# Shaping an antibody against a ribbon-helix-helix protein

The target is a ribbon-helix-helix domain-containing protein from the Rhizobium/Agrobacterium group: MEEHFPNQRDEPLTSEDLSVCNHVLDDLCARMGITDNETVARLASIIIELYRQGVHEPEQLKLLAGATRDDPDA

The starting binder is an antibody Fv with a heavy and a light chain: VH: QVQLVQSGAEVKKPGASVKVSCKASGYTFTDHVINWMRQAPGQGLEWMGWIFPENGGSTYADKFQGRVTFTLDTSISTAYMELSRLRSDDTAVYYCARVHDDYYGFAYWGQGTLVTVSS VL: DVVMTQSPLSLPVTLGQPASISCRSSQSLFNPLSLNRFHWYLQKPGQSPQLLIYLVSNRLSGVPDRFSGSGSGTDFTLKISRVEAEDVGVYYCMQKYGVSYTFGQGTKLEIK

Predicted structure:
């Protein structure tokens, strides 16, 4: 319970942050052939969460979000 | 400079097919999705779907599923939209478009291709 | 399917006066990225559409600062602080929902 950092997790995402996240989402959906809205929404949530945890580089976001989607219970 | 240049106007009869081309320049063709829209005379814009030149993956709007096919010739940086079993209400200007590099809506549009379907 | 509803559909305006166009989405945002995938376009007579405002409120480079966008949830607004003759045309809102895009039906802006 004790690991609350005064950090970016609590801050609103800027338009620049959202632009990076949207770029990653669009790229993954196109590459992986994802067209189902529910799956898109889950992938978007994964990307946002990774971004808030400090993963800001687009290629790392793509790699980690793709892997996390493939193993949602891990 | 990013440019999308489309093929010329077409006149078709009901039941025929039409194939519109969109030649891209000024960027790496395989890096960006190509979107297709249409606009009937005096009407609003309607999204038809997209194709990703990197892998050929496509998405079609439900209204067009089964009648529209997107294809590519990456050797000449060209995307194609083919609409089959044409009806008079398919008369429209057809556009290709690409999202801006920072993924901001459709910033780059072709000039439009008028397709007229008449008996 | 998402339906984008614009109001008004016809907007006659006196030169130099403000104008306001609203757009409402029929679908609640299922995540923040979907809400922010909202854009405004202007189609001048005889031209292809041109992007004006991206991601709700950001002006595309070269768009005059008299244009501004705002909104949240399902309600979005485009404002022109002082209408000029070059602003004539049809304005469209657009939202991406999932992998699909939906346009509003358009607002025709004319000079009285």
């Amino acid at each position: 319970m004790e690991e609350h950092f005064p950090n970016q997790r609590d801050e609103p995402l800027t338009s620049e942050d959202l632009s990076v996240c949207n770029h990653v989402l669009d790229d993954l959906c196109a590459r992986m052939g994802i067209t189902d809205n529910e799956t898109v929404a889950r992938l978007a949530s994964i990307i946002i969460e990774l971004y808030r945890q400090g993963v800001h580089e687009p290629e790392q976001l793509k790699l980690l979000a793709g892997a996390t989607r493939d193993d949602p219970d891990a | 400079q990013v440019q999308l240049v489309q093929s010329g106007a077409e006149v078709k009869k009901p039941g025929a097919s039409v194939k519109v081309s969109c030649k891209a320049s000024g960027y790496t063709f395989t890096d960006h999705v190509i979107n297709w829209m249409r606009q009937a005379p005096g009407q609003g814009l309607e999204w038809m779907g997209w194709i990703f030149p990197e892998n050929g993956g496509s998405t079609y709007a439900d209204k067009f599923q089964g009648r529209v096919t997107f294809t590519l010739d990456t050797s000449i940086s060209t995307a194609y939209m083919e609409l089959s079993r044409l009806r008079s209400d398919d008369t429209a200007v057809y556009y290709c478009a690409r999202v801006h590099d920072d993924y901001y809506g459709f910033a780059y549009w072709g000039q439009g291709t008028l397709v007229t379907v008449s008996s | 399917d998402v339906v984008m509803t614009q109001s008004p559909l016809s907007l006659p305006v006196t030169l130099g006066q403000p104008a306001s166009i609203s757009c409402r989405s029929s679908q609640s945002l299922f995540n923040p990225l979907s809400l922010n995938r909202f854009h405004w376009y202007l189609q001048k007579p005889g031209q292809s559409p041109q992007l004006l405002i991206y991601l709700v409120s950001n002006r595309l480079s070269g768009v005059p600062d008299r244009f501004s966008g705002s909104g949240s949830g399902t309600d979005f607004t485009l404002k022109i602080s002082r209408v000029e003759a070059e602003d004539v045309g049809v304005y469209y809102c657009m939202q991406k929902y999932g992998v699909s895009y939906t346009f509003g039906q358009g607002t025709k802006l004319e000079i009285k």

The site is mostly helical. The heavy chain's CDR-H2 loop meets target Ala30, Arg31 and Thr35. The light chain sets Leu33 against a largely nonpolar patch, while its Arg37 and Lys96 pair with target Asp26.

Residues are numbered sequentially along each chain, not by an antibody scheme. Each round mutates the best design so far, the template. All structures and binding effects here are computed predictions, not experimental findings.

## Round 1

Heavy Asn55, in CDR-H2, hydrogen-bonds to the backbone of target Ala30 and Arg31. Is it true that aspartate in place of Asn55 would leave binding unaffected?

Prediction: No, binding would drop sharply, and the template stands. The variant has no reliable placement on the target. Probably the amide donates hydrogen bonds to backbone carbonyls, which a carboxylate cannot do.

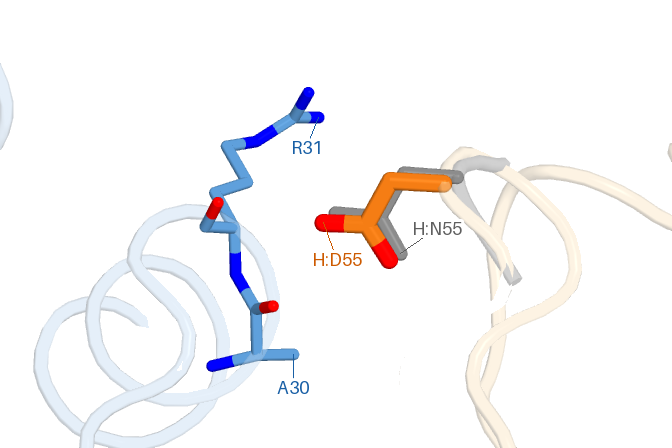
Aspartate (orange) in place of heavy Asn55 (gray), overlaid on the template's pose beside target Ala30 and Arg31 (blue). Dashes in these pictures mark polar contacts in a single prediction; the text goes by what most predictions agree on, which may be fewer bonds.

## Round 2

Heavy Tyr104, in CDR-H3, only grazes target Ser19. With phenylalanine in place of Tyr104, should we expect to keep, gain or lose binding?

Prediction: Likely to gain binding, and this becomes the template. The ring settles against target Ser19, Asn22 and His23, perhaps more comfortably without a hydroxyl to strip of water.

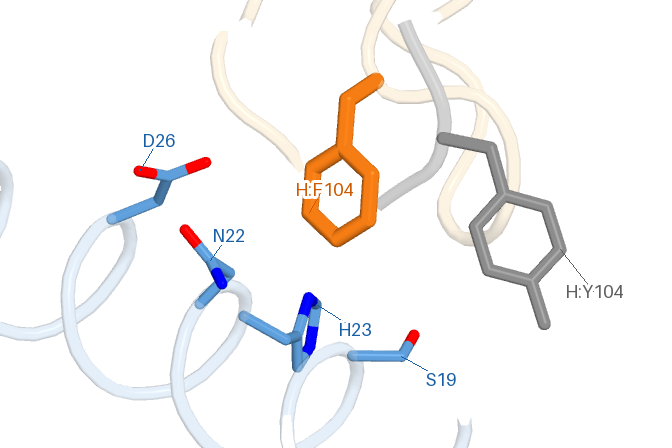
Phenylalanine in place of heavy Tyr104, with target Ser19, Asn22, His23 and Asp26.

## Round 3

Light Lys96, in CDR-L3, forms a salt bridge with target Asp26. Weaker or stronger: the binder with tyrosine in place of Lys96?

Prediction: Weaker, so lysine stays. Tyrosine hydrogen-bonds to the same aspartate, but a neutral hydroxyl seems a poor substitute for a complementary charge.

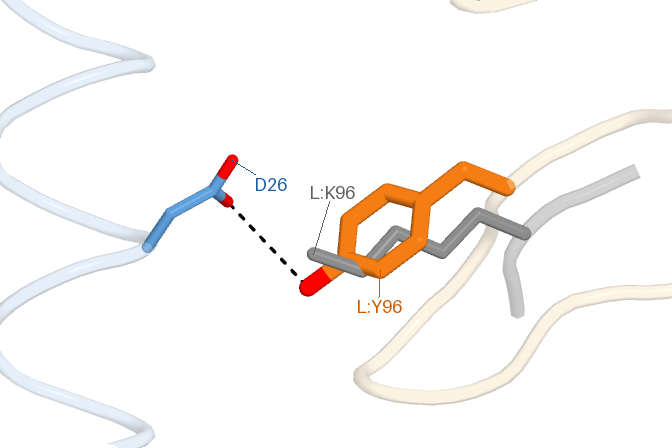
Tyrosine in place of light Lys96, with target Asp26.

## Round 4

Heavy Phe104 rests on target Ser19, Asn22 and His23; light Ser34, in CDR-L1, brushes target Leu18. Is tyrosine in place of Phe104, with aspartate in place of Ser34, affinity-enhancing or affinity-reducing?

Prediction: Expected to be reducing, and neither is kept. Tyrosine retains the packing and hydrogen-bonds to the backbone of target Ser19, while aspartate finds no lasting partner and neighboring contacts rearrange. Round 2 casts suspicion on the tyrosine, though this pair cannot settle the matter.

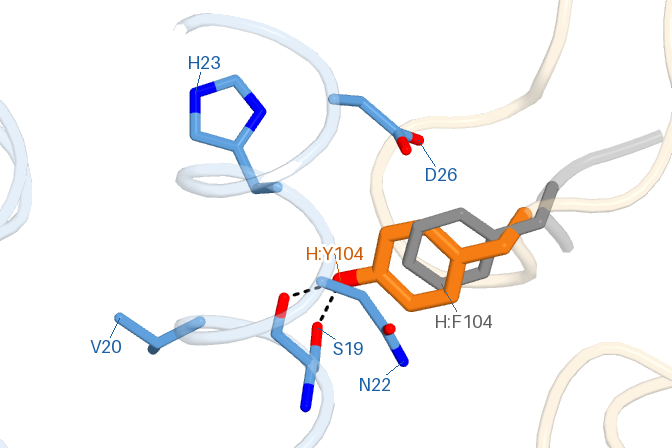
Tyrosine in place of heavy Phe104, with target Ser19, Asn22 and His23.

## Round 5

In CDR-L3, light Tyr97 lies against target Asn37, and light Val99 against target Cys29 and Thr35. Does arginine in place of Tyr97, with threonine in place of Val99, enhance binding?

Prediction: No, it reduces binding, and both are dropped. Arginine hardly reaches target Asn37, while threonine keeps valine's contacts. Lost ring packing or added polarity could be responsible.

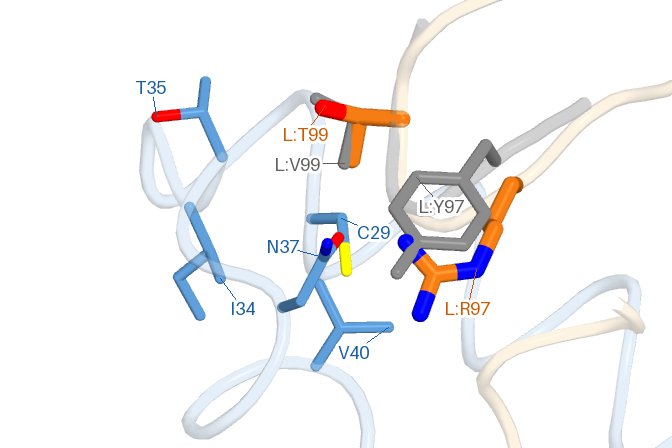
Arginine and threonine in place of light Tyr97 and Val99, with target Cys29, Thr35 and Asn37.

## Round 6

Heavy Phe52 covers target Ala30 and Arg31; light Leu33 nestles among target Cys21, Asn22, Leu25, Ala44 and Ile48. Imagine the template with glycine in place of each. How would its affinity compare?

Prediction: Much lower affinity, so both residues stay. Heavy Gly52 loses steady contact, and light Gly33 merely skims target Ala41 and Ala44. The binder shifts, and heavy Glu54 loses its salt bridge to target Arg31. One or both hydrophobic side chains probably anchor the pose.

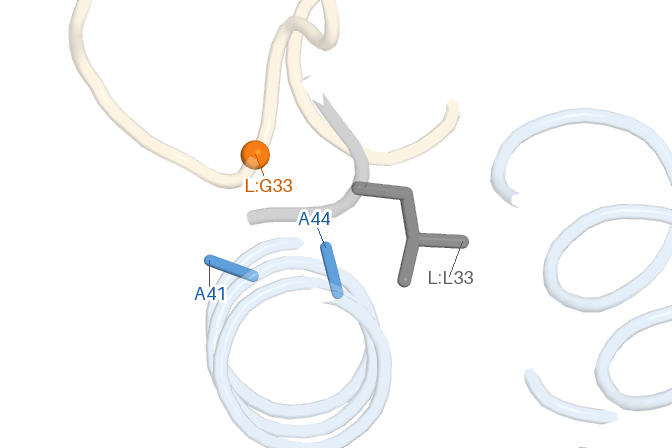
Glycine in place of light Leu33, with the template overlaid on the variant's pose near target Ala41 and Ala44.

## Round 7

In this template, heavy Asn55 hydrogen-bonds to the backbone of target Arg31. Is it true that glutamate in place of Asn55 would leave binding unaffected?

Prediction: No, binding would drop, and asparagine remains. Glutamate makes only glancing contact with target Arg31, without the hydrogen bond. Both acids tried here lack a side-chain donor, which likely explains their losses.

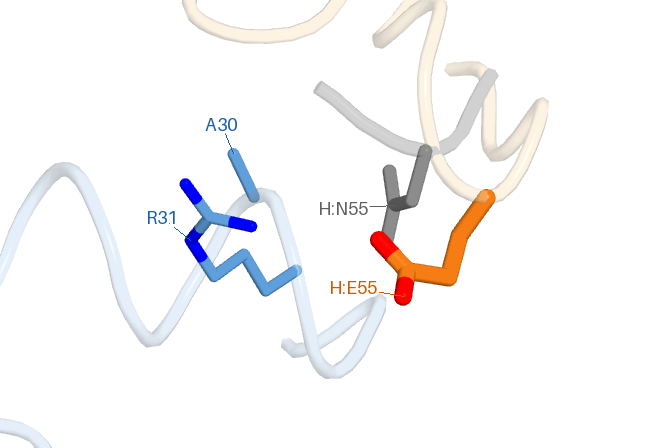
Glutamate in place of heavy Asn55, with target Ala30 and Arg31.

## Round 8

Light Ser34 sits just within reach of target Leu18. Would aspartate in place of Ser34, on its own, keep, gain or lose binding?

Prediction: Likely to keep it, and the template is unchanged. Aspartate's contact is equally faint, suggesting a tolerant edge position. That points to heavy Tyr104 as the liability in round 4, despite its hydrogen bond.

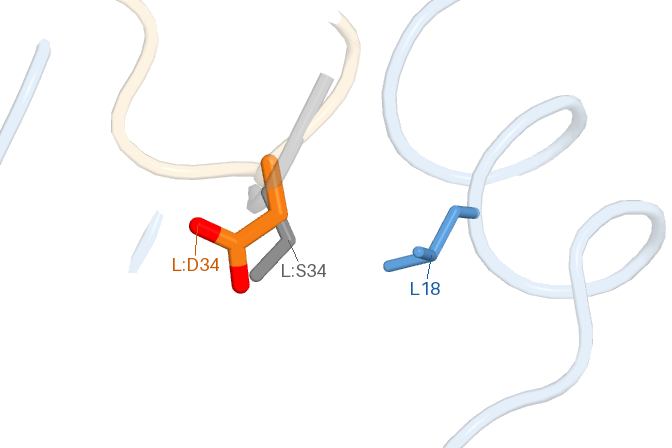
Aspartate in place of light Ser34, with target Leu18.

## Round 9

Light Gly98, in CDR-L3, scarcely meets target Asn37. Weaker or stronger: the binder with glutamine in place of Gly98?

Prediction: Weaker, so glycine stays. Glutamine leans on target Asn37, but light Val99 parts from target Cys29. A long side chain may unsettle the loop.

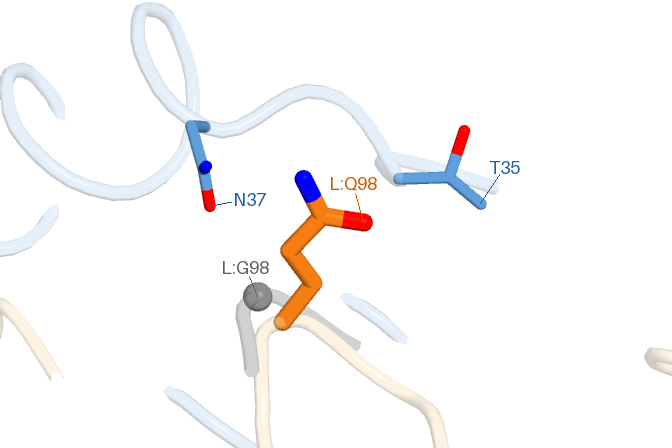
Glutamine in place of light Gly98, with target Thr35 and Asn37.

## Round 10

Consider light Gly98 again, at the fringe of target Asn37. Is alanine in place of Gly98 affinity-enhancing or affinity-reducing?

Prediction: Expected to be neither, and it is not adopted. Alanine packs against target Asn37, and light Tyr97 gains a hydrogen bond to that residue. A methyl group apparently fits better than glutamine, but the contacts do not explain why nothing is gained.

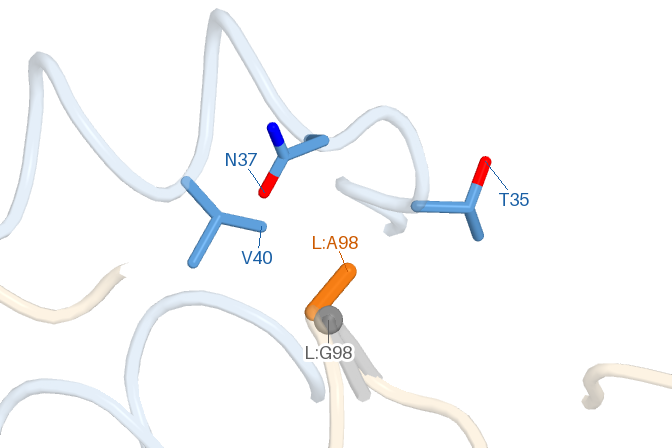
Alanine in place of light Gly98, with target Thr35, Asn37 and Val40.

## Round 11

Light Pro32, in CDR-L1, contacts target Ala44, and light Lys96 pairs with target Asp26. Does isoleucine in place of Pro32, with arginine in place of Lys96, enhance binding?

Prediction: No, binding is essentially unaltered, and the template stands. Isoleucine spreads over target Val40, Ala41 and Ala44, and arginine preserves the salt bridge. Either positive residue may serve, though the mutations could also offset each other.

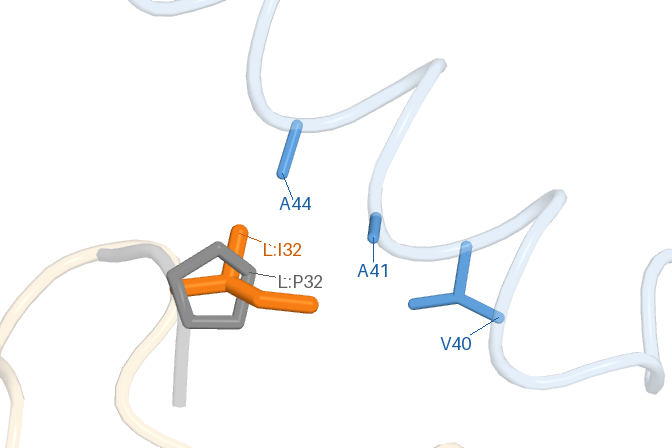
Isoleucine in place of light Pro32, with target Val40, Ala41 and Ala44.

## Round 12

In CDR-H3, heavy Asp101 grazes target Ser19 and His23, while heavy Tyr103 has no consistent contact. Imagine tyrosine in place of Asp101 and threonine in place of Tyr103. How would affinity compare?

Prediction: Higher affinity, and both join the template. Heavy Tyr101 packs against target His23 and hydrogen-bonds to it through its own backbone, while heavy Phe52 now reaches target Asp27. Heavy Thr103 stays unengaged. The new ring is a plausible cause, but threonine could help by reshaping the loop.

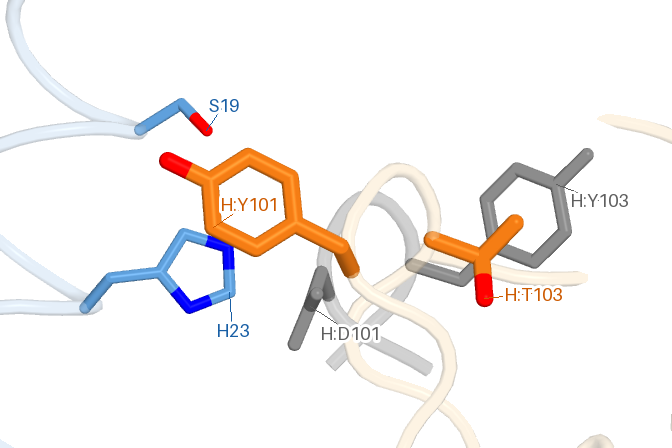
Tyrosine and threonine in place of heavy Asp101 and Tyr103, with target Ser19 and His23.

## Round 13

Heavy Phe52 spans target Asp27, Ala30 and Arg31; light Phe30 meets target Asn37 and Val40. Is it true that leucine in place of Phe52, with valine in place of Phe30, would leave binding unaffected?

Prediction: No, binding would drop, so both rings stay. Leucine holds target Ala30 and Arg31 but loses Asp27, and valine makes no lasting contact. The smaller side chains seem to lack reach, though their effects cannot be separated.

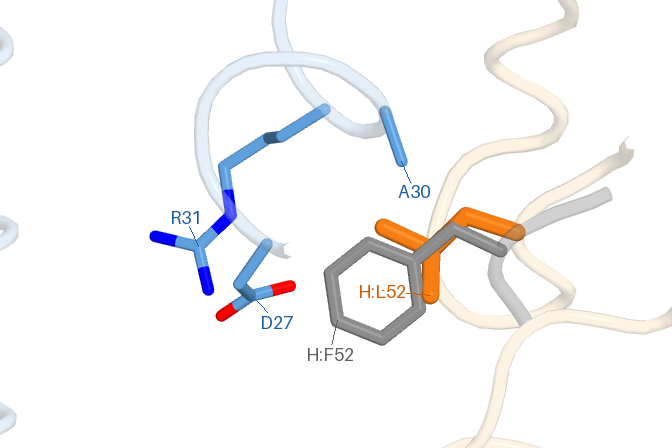
Leucine in place of heavy Phe52, with target Asp27, Ala30 and Arg31.

## Round 14

Heavy Gly57, in CDR-H2, brushes target Ala30, and heavy Tyr101 engages target His23. With alanine in place of Gly57 and leucine in place of Tyr101, do we keep, gain or lose binding?

Prediction: Likely to lose binding, and neither is retained. Alanine touches target Arg31, while leucine preserves both the packing and the backbone hydrogen bond to target His23. These contacts leave the loss unexplained.

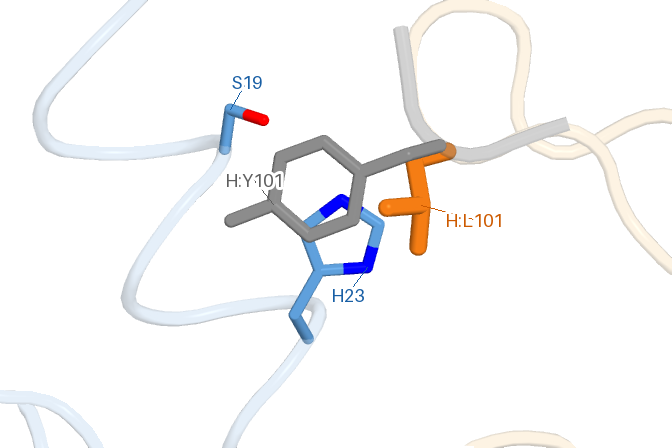
Leucine in place of heavy Tyr101, with target Ser19 and His23.

## Round 15

Heavy Gly57 still skims target Ala30, while light Asn31, in CDR-L1, hydrogen-bonds to target Asn22. Weaker or stronger: the binder with phenylalanine in place of both Gly57 and Asn31?

Prediction: Stronger, and both are carried forward. Heavy Phe57 lies over the target loop at Gly33 and Thr35; light Phe31 trades the hydrogen bond for packing against target Asn37 and Ala41. Nearby contacts reshuffle, with light Leu35 gaining target Leu18 and heavy Phe52 losing target Asp27. Extra buried surface probably helps, although neither ring is tested alone.

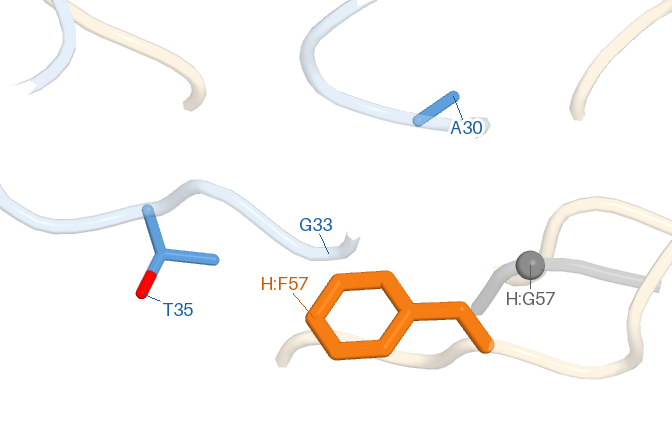
Phenylalanine in place of heavy Gly57, with target Ala30, Gly33 and Thr35.

## What does this target want?

The best design, from round 15, carries heavy Phe57, Tyr101, Thr103 and Phe104 with light Phe31, and is predicted to bind far better than the start.

Its sequence: VH: QVQLVQSGAEVKKPGASVKVSCKASGYTFTDHVINWMRQAPGQGLEWMGWIFPENGFSTYADKFQGRVTFTLDTSISTAYMELSRLRSDDTAVYYCARVHYDTFGFAYWGQGTLVTVSS VL: DVVMTQSPLSLPVTLGQPASISCRSSQSLFFPLSLNRFHWYLQKPGQSPQLLIYLVSNRLSGVPDRFSGSGSGTDFTLKISRVEAEDVGVYYCMQKYGVSYTFGQGTKLEIK

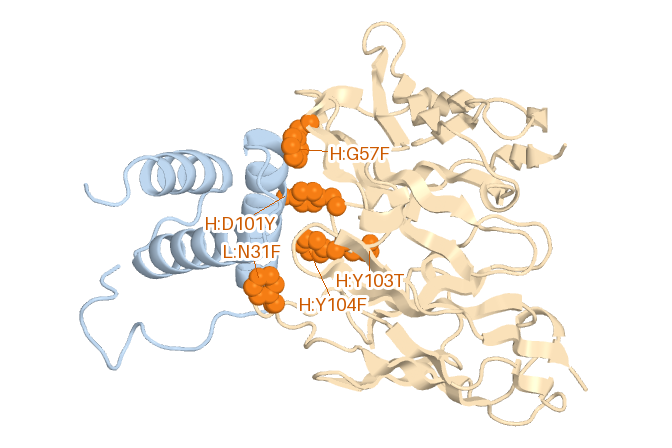
The final complex, with the target pale blue, the binder pale orange and side chains that differ from the start as orange spheres.

The predictions favor keeping the polar partners matched: an amide at heavy 55 for the backbone of target Ala30 and Arg31, and a positive charge at light 96 for target Asp26. Heavy Glu54 and light Arg37 also supply salt bridges, though neither is varied.

Around these, they favor broad packing, most clearly phenylalanine over tyrosine at heavy 104. Paired mutations suggest, less directly, leucine at light 33 for the nonpolar patch, and aromatic rings at heavy 52, 57 and 101 and light 31.

They disfavor acids at heavy 55, tyrosine at light 96, glutamine at light 98, the arginine and threonine pair at light 97 and 99, and shrinking heavy Phe52 together with light Leu33 or Phe30.